A phenylalanine sits among the proline-rich loops that form this site on the target, a Rieske 2Fe-2S domain-containing protein from Oceanospirillales. Facing it is a 94-residue minibinder. All structures and binding effects here are computed from modelled interfaces, not measured.

Target sequence: MAHWHDVNVNLAPGEHTVLTLGDFSILLVNADGHVYAVENICPHDGGELDGGAIEDTTVTCPRHGACFSLKNGAVLKPPAFEDIGSFAVRSHDGRLQVYDEPKKP

Starting binder: SKFEEAKAMTLKHARRAKRLLEDEGLPGAEPLLEAIAQFIREIEEAESPEEILRIAREYQPIMRAFHDADSNYEPWYLGFDAMVEEAKRILRER

Predicted starting complex, target first:
């Protein structure tokens, strides 16, 4: 059964971090005051997205330049062909929470 | 079958690559879009693993030529190469 999990992070606009939630590695990004969460995995080679450029609401894989939407995980540029999962994020009782079941667009 | 799996994977990736190129809006992309469209048509008609691989080998130098002419196409070349390698992997797993 899917759950909301408290995450104990403080992200200023433009900051990002990686967290582990169950079997998922999650890239958490504050883009212009909105916090997004996507799988920290590039489907092209299975490596991490962390370390890639973040511009507006897009993350670019650092190795071969595949791009993904932070909003919904949609692939925006090859060489990846598949969308990645996105995770709902909310503020609840003053705490940032991430939902542990990803969605794909 | 492994043939049907490789064919379906190849078509899925090529169609997605075409859509992403359309969305990118690069000036002068029409020849590459047509090359990808022709690749899709040829794979749709493929009836054997050997045909899939032959068509892929035919188009690799075409995709490289686009990349060599304009480095903005590099992601599409890399994506094509990755797609071909995945097709080969699927077909070898018997």
């Amino acid at each position: 059964m899917a759950h909301w999990h408290d995450v104990n992070v403080n992200l200023a606009p433009g900051e990002h971090t990686v967290l582990t939630l169950g079997d998922f590695s999650i890239l958490l990004v504050n883009a212009d005051g909105h916090v997004y969460a996507v799988e920290n995995i590039c489907p092209h080679d299975g490596g991490e997205l962390d370390g890639g450029a973040i511009e507006d609401t897009t993350v670019t894989c650092p190795r071969h330049g595949a791009c993904f939407s932070l909003k919904n995980g949609a692939v925006l540029k090859p060489p990846a062909f598949e969308d990645i999962g996105s995770f709902a994020v909310r503020s609840h009782d003053g705490r940032l929470q991430v939902y542990d079941e990803p969605k794909k667009p | 079958s492994k043939f049907e799996e490789a064919k379906a994977m190849t078509l899925k990736h090529a169609r997605r690559a075409k859509r992403l190129l359309e969305d990118e809006g690069l000036p002068g992309a029409e020849p590459l879009l047509e090359a990808i469209a022709q690749f899709i048509r040829e794979i749709e008609e493929a009836e054997s693993p050997e045909e899939i691989l032959r068509i892929a080998r035919e188009y690799q130098p075409i995709m490289r030529a686009f990349h060599d002419a304009d480095s903005n196409y590099e992601p599409w070349y890399l994506g094509f190469d990755a797609m071909v390698e995945e097709a080969k992997r699927i077909l070898r797993e018997r």

Each mutant is compared with the parent, meaning the best design so far.

If I introduce W76Y in binder helix 4, where tryptophan rests against target P78, does predicted binding go down? No, it goes up, and this mutant becomes the parent. Tyrosine keeps the contact, so a smaller aromatic ring seems sufficient. Elsewhere, binder H13 gains a hydrogen bond to target E82, while binder E24 and L78 lose touch with target K77 and P79, respectively.

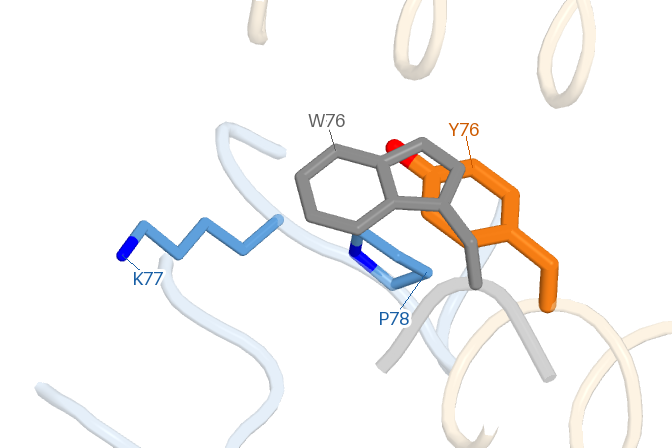
W76Y beside target K77 and P78, with the old side chain gray, the new one orange and target residues blue. Dashes in these pictures mark polar contacts in a single prediction; a bond that most other predictions lack is treated as absent in the text.

Binder A17 touches target F81, and binder L78 touches target H64. Does A17K/L78D lose or gain affinity? It is predicted to lose a great deal, and the binder can no longer be placed reliably. Both substitutions put charge where a nonpolar side chain meets a ring, so either could be responsible.

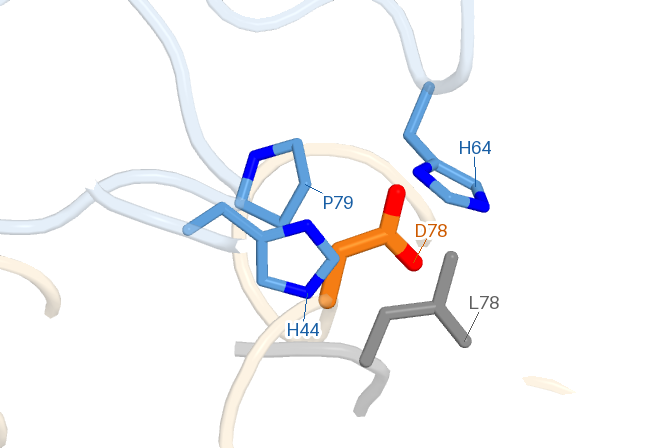
L78D, laid onto the parent's pose, near target H44, H64 and P79.

How would binding shift with G79T, at a helix 4 glycine that only grazes target H44, P79 and F81? It would likely weaken sharply. No dependable pose emerges, perhaps because a branched side chain needs room that this close approach lacks.

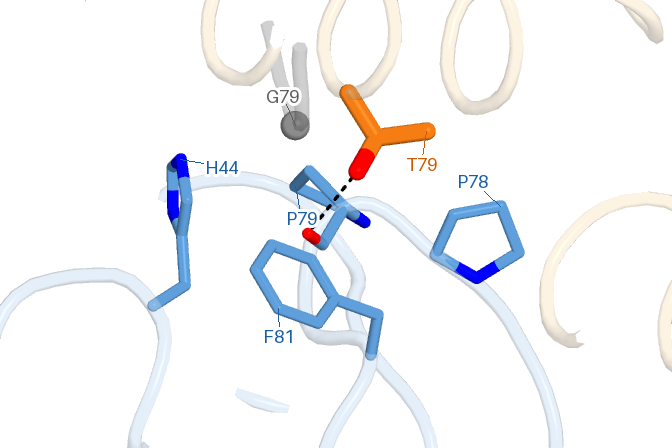
G79T with target H44, P78, P79 and F81.

True or false: G79W, offering those same target rings an aromatic partner, would boost affinity. False; predicted affinity falls steeply. The binding mode becomes uncertain, and the bulk of tryptophan plausibly outweighs any stacking it could offer.

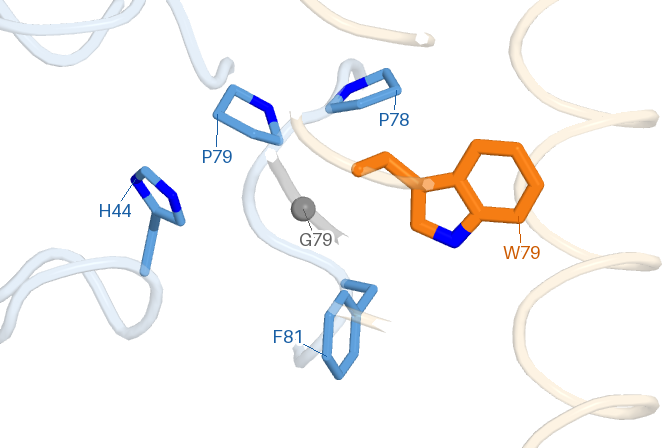
G79W with target H44, P78, P79 and F81.

Binder R16, in helix 1, lies against target V75 and F81 and forms a salt bridge with target D83, while binder F80 just brushes target F81. How does R16M/F80V compare with the parent? It is predicted to underperform. With no trustworthy pose and two substitutions at once, this mutant alone cannot assign the loss.

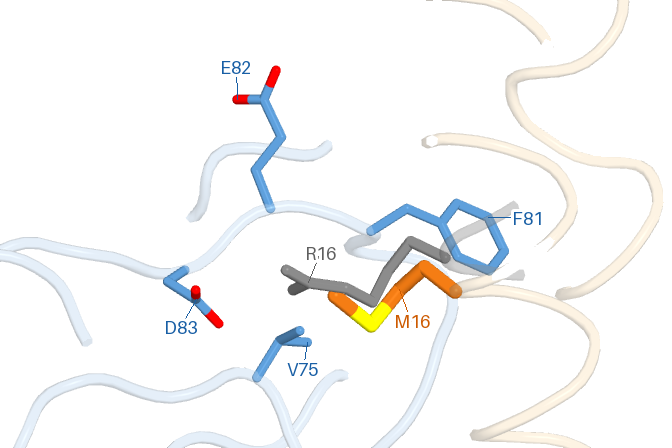
R16M with target V75, F81, E82 and D83.

Binder L20, also in helix 1, nestles against target V75, L76, P78 and F81. If I introduce L20M, does predicted binding go down? Yes, it drops. Methionine keeps those neighbors and reaches target K77. Binder K12 and E24 gain salt bridges to target E82 and K77, and binder L78 regains target P79, but binder R16 and A17 lose their respective contacts with target V75 and F81. The contacts give no clear explanation, though compact leucine may fit better than flexible methionine.

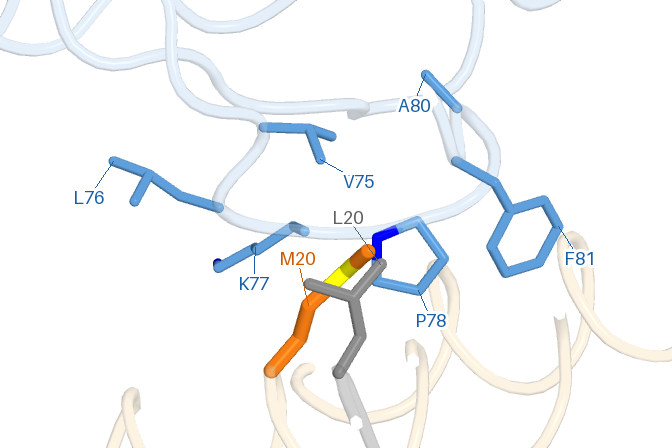
L20M among target V75, L76, K77, P78 and F81.

Could you tell me whether G79F, replacing the binder glycine that skims target H44, P79 and F81, loses or gains affinity? It loses heavily in the prediction, with no settled pose. Threonine, tryptophan and phenylalanine all fare alike, suggesting that the absence of a side chain is what matters.

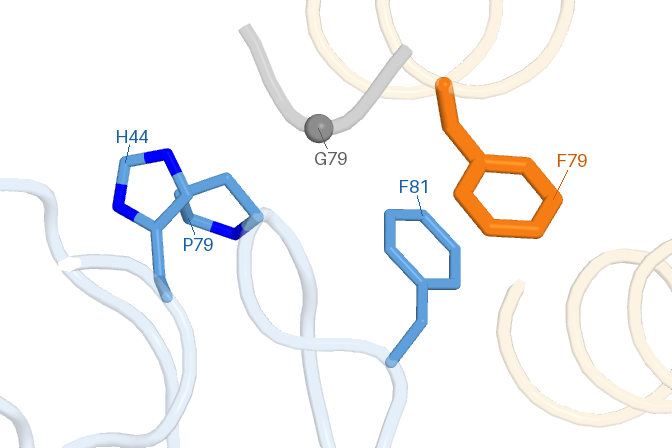
G79F facing target H44, P79 and F81.

How would binding shift if the binder took on L20Q, at the leucine touching target V75, L76, P78 and F81? It is expected to weaken greatly. No reliable complex results. Glutamine is close to leucine in size, but its amide is probably costly to bury against such nonpolar neighbors.

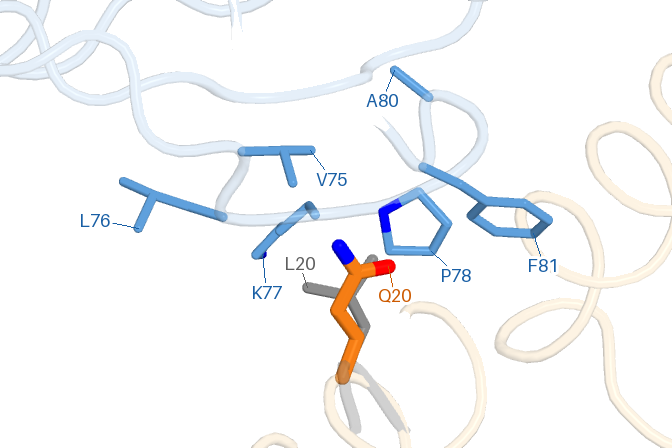
L20Q, laid onto the parent's pose, near target V75, L76, P78 and F81.

True or false: D70N, at a binder loop residue with no lasting target contact, would boost affinity. False; computed affinity goes far down, and the pose becomes doubtful. Interface contacts do not explain this. Aspartate often stabilizes the start of a helix, and it may do so here for helix 4.

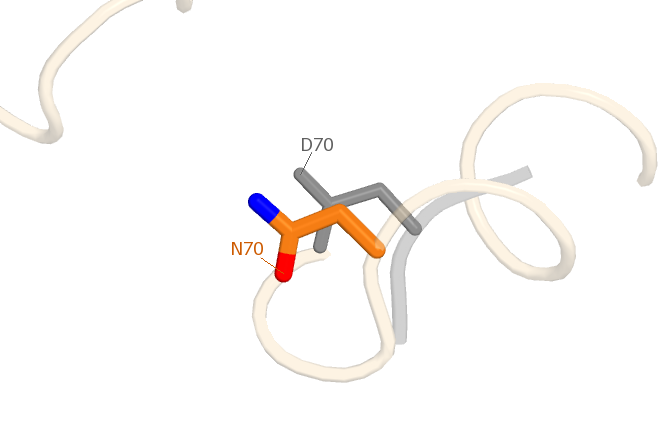
D70N, with no target residue near enough to draw.

Binder H13 touches target F81 and E82, hydrogen-bonding to the latter, and binder L78 leans on target H64. How does H13N/L78V measure up? It is predicted to trail the parent. Asparagine keeps target F81 but loses E82, while valine touches target H64 and P79. Binder L20 and E24 also pick up target K77. The lost hydrogen bond could matter, but neither substitution is tested alone.

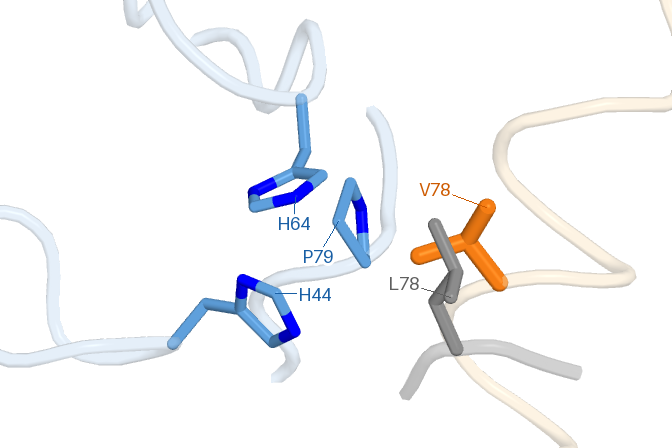
L78V with target H44, H64 and P79.

If I introduce L20W, enlarging the binder side chain that meets target V75, L76, P78 and F81, does binding go down? Yes, the predicted drop is large. The binder finds no convincing placement, which suggests that hydrophobicity is not enough and that the indole is too big.

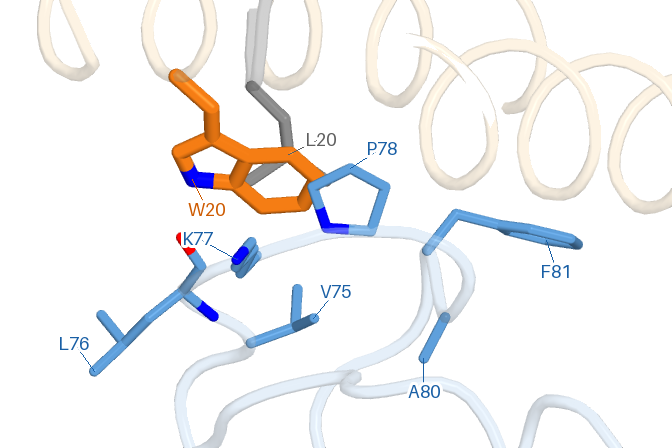
L20W among target V75, L76, P78 and F81.

Neither binder R57, in helix 3, nor binder S71, in helix 4, touches the target consistently. Does R57E/S71P lose or gain affinity? It is predicted to lose a lot, and its pose is unresolved. The contacts offer no reason, although the charge reversal or proline's backbone constraint might disturb the binder's own fold.

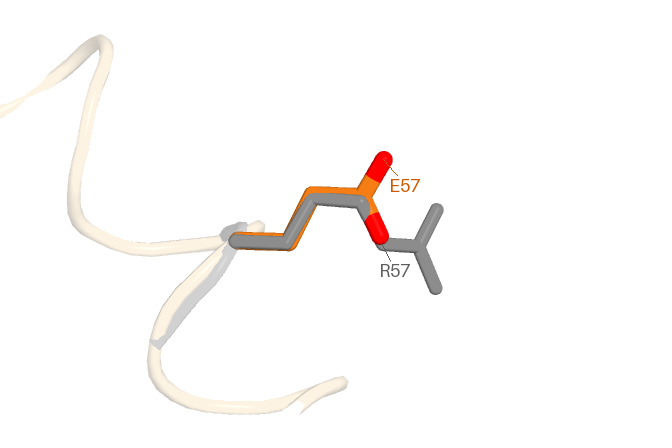
R57E, laid onto the parent's pose, with no target residue close enough to show.

How would binding shift with L20V/F80Y, which changes the binder leucine against target V75, L76, P78 and F81 and the binder phenylalanine at the edge of target F81? It would likely weaken severely. There is no firm pose to inspect. Valine may fall short of the patch, or tyrosine's hydroxyl may be hard to accommodate, and the effects cannot be separated.

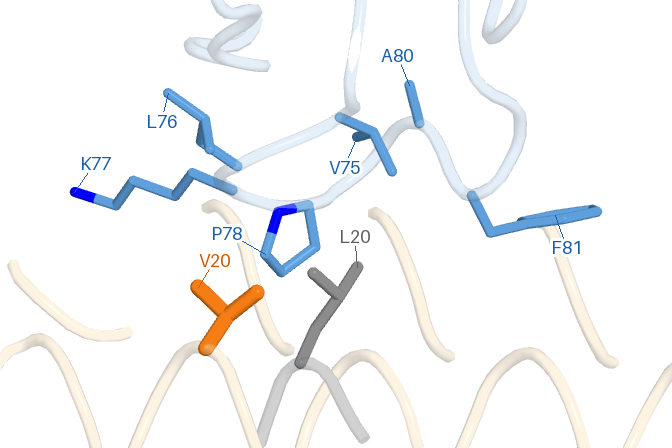
L20V among target V75, L76, P78 and F81.

Binder P75, in helix 4, sits against target P78 and P79. True or false: P75V would boost affinity. False; modelled affinity plunges, and no clear binding mode remains. Valine is similarly small and nonpolar, so proline's ring shape or backbone geometry probably counts.

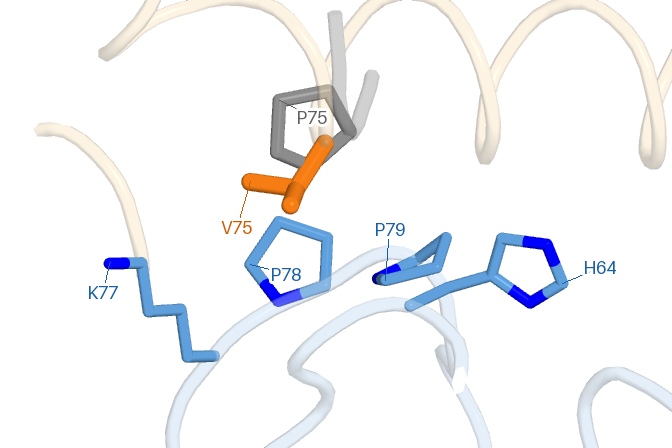
P75V with target H64, K77, P78 and P79.

How does P75K, replacing that same binder proline beside the two target prolines, compare with the parent? It is predicted to fall far behind, again without a credible pose. Lysine adds length and charge, but given the valine result, losing proline may be enough to explain it.

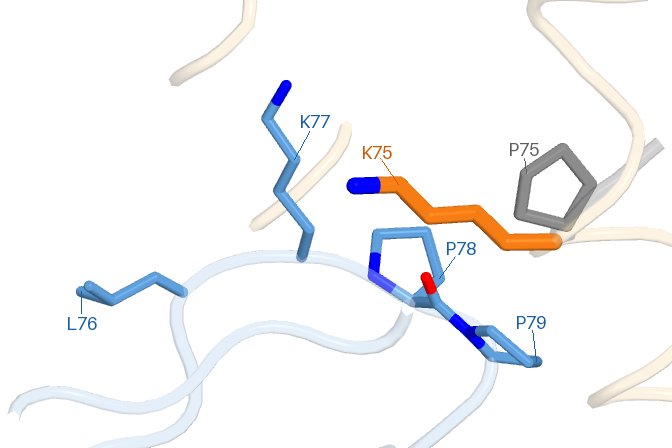
P75K, laid onto the parent's pose, near target L76, K77, P78 and P79.

If I introduce R16M alone, at the binder arginine that touches target V75 and F81 and pairs with target D83, does predicted binding go down? No, it goes up substantially, and this mutant becomes the parent. Methionine keeps both nonpolar contacts without the salt bridge, and may cover them better because it brings no charge to desolvate. The earlier loss with R16M/F80V therefore points to F80V.

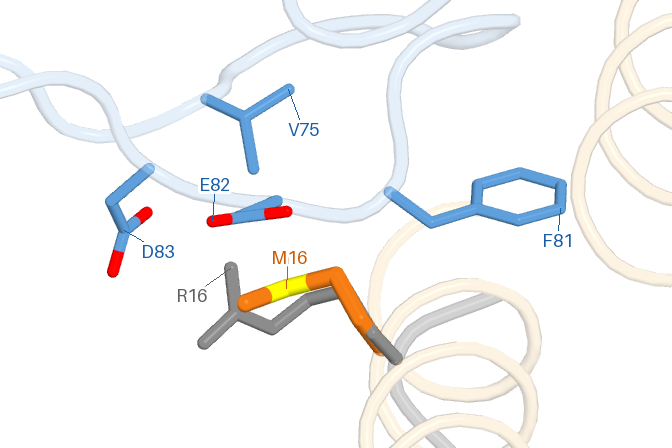
R16M beside target V75, F81, E82 and D83.

Binder K12 has no stable target contact, while binder H13 touches target F81 and hydrogen-bonds to target E82. Does K12R/H13K lose or gain affinity? It gains in the prediction, and both substitutions carry forward. Binder K13 keeps the phenylalanine contact and forms a salt bridge with target E82, while binder R12 stays unengaged. The charge pair is a plausible cause, though neither substitution is isolated.

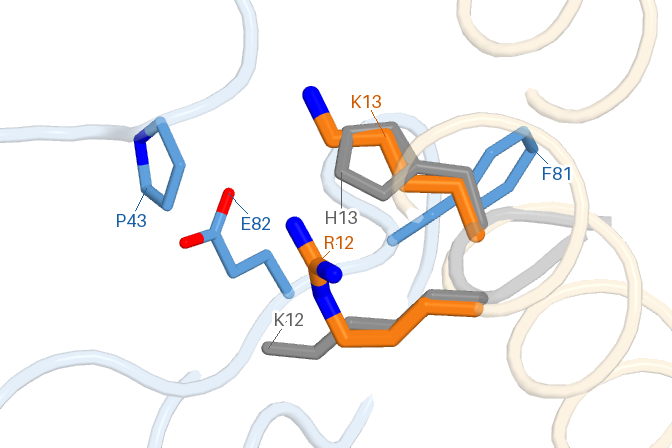
K12R/H13K with target P43, F81 and E82.

How would binding shift if the binder took on K13F, at the lysine lying along target F81 and paired with target E82? It would likely weaken a great deal. The new ring still touches target F81, as binder L20 now does too, but the salt bridge is gone. Nonpolar contact apparently cannot replace a polar partner for the glutamate.

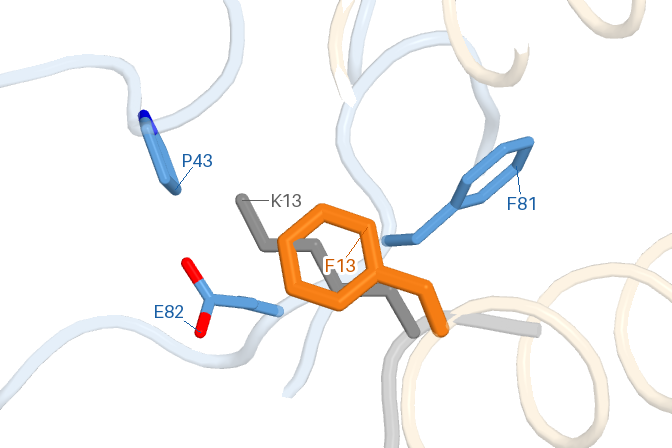
K13F with target P43, F81 and E82.

Which design comes out best overall? It is K12R/H13K/R16M/W76Y, which has a confidently modelled interface and is predicted to bind far better than the start.

Final binder: SKFEEAKAMTLRKARMAKRLLEDEGLPGAEPLLEAIAQFIREIEEAESPEEILRIAREYQPIMRAFHDADSNYEPYYLGFDAMVEEAKRILRER

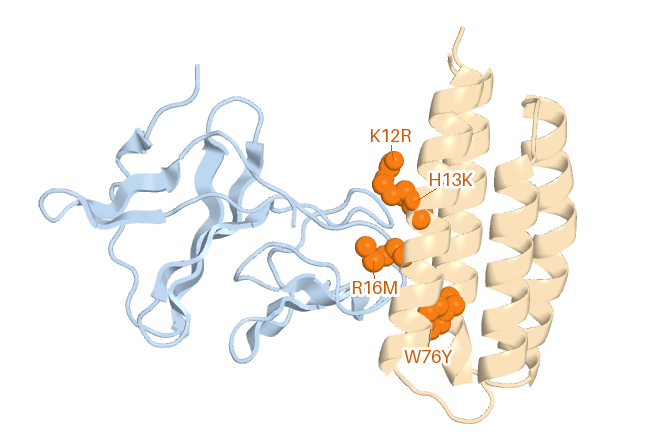
The final complex, with the target pale blue, the binder pale orange and side chains that differ from the start as orange spheres.

What, then, does this target want from a binder? The predictions favor closely fitted nonpolar side chains along the target loop from V75 to F81, with a polar partner for target E82. On binder helix 1, K13 supplies that partner and joins M16 and A17 around target F81. Methionine is preferred to arginine at binder position 16, even at the cost of a salt bridge. At binder position 20, leucine suits target V75, L76 and P78 better than the flexible, polar or bulky alternatives tried. On helix 4, the predictions favor binder P75 against the target's proline pair, binder Y76 against target P78, and glycine at binder position 79.

They disfavor adding a side chain at that glycine, replacing binder P75, or putting phenylalanine at binder position 13. Paired substitutions also caution against charge at binder positions 17 and 78 and against changing binder F80. Even binder D70, which has no steady contact with the target, is best kept as aspartate.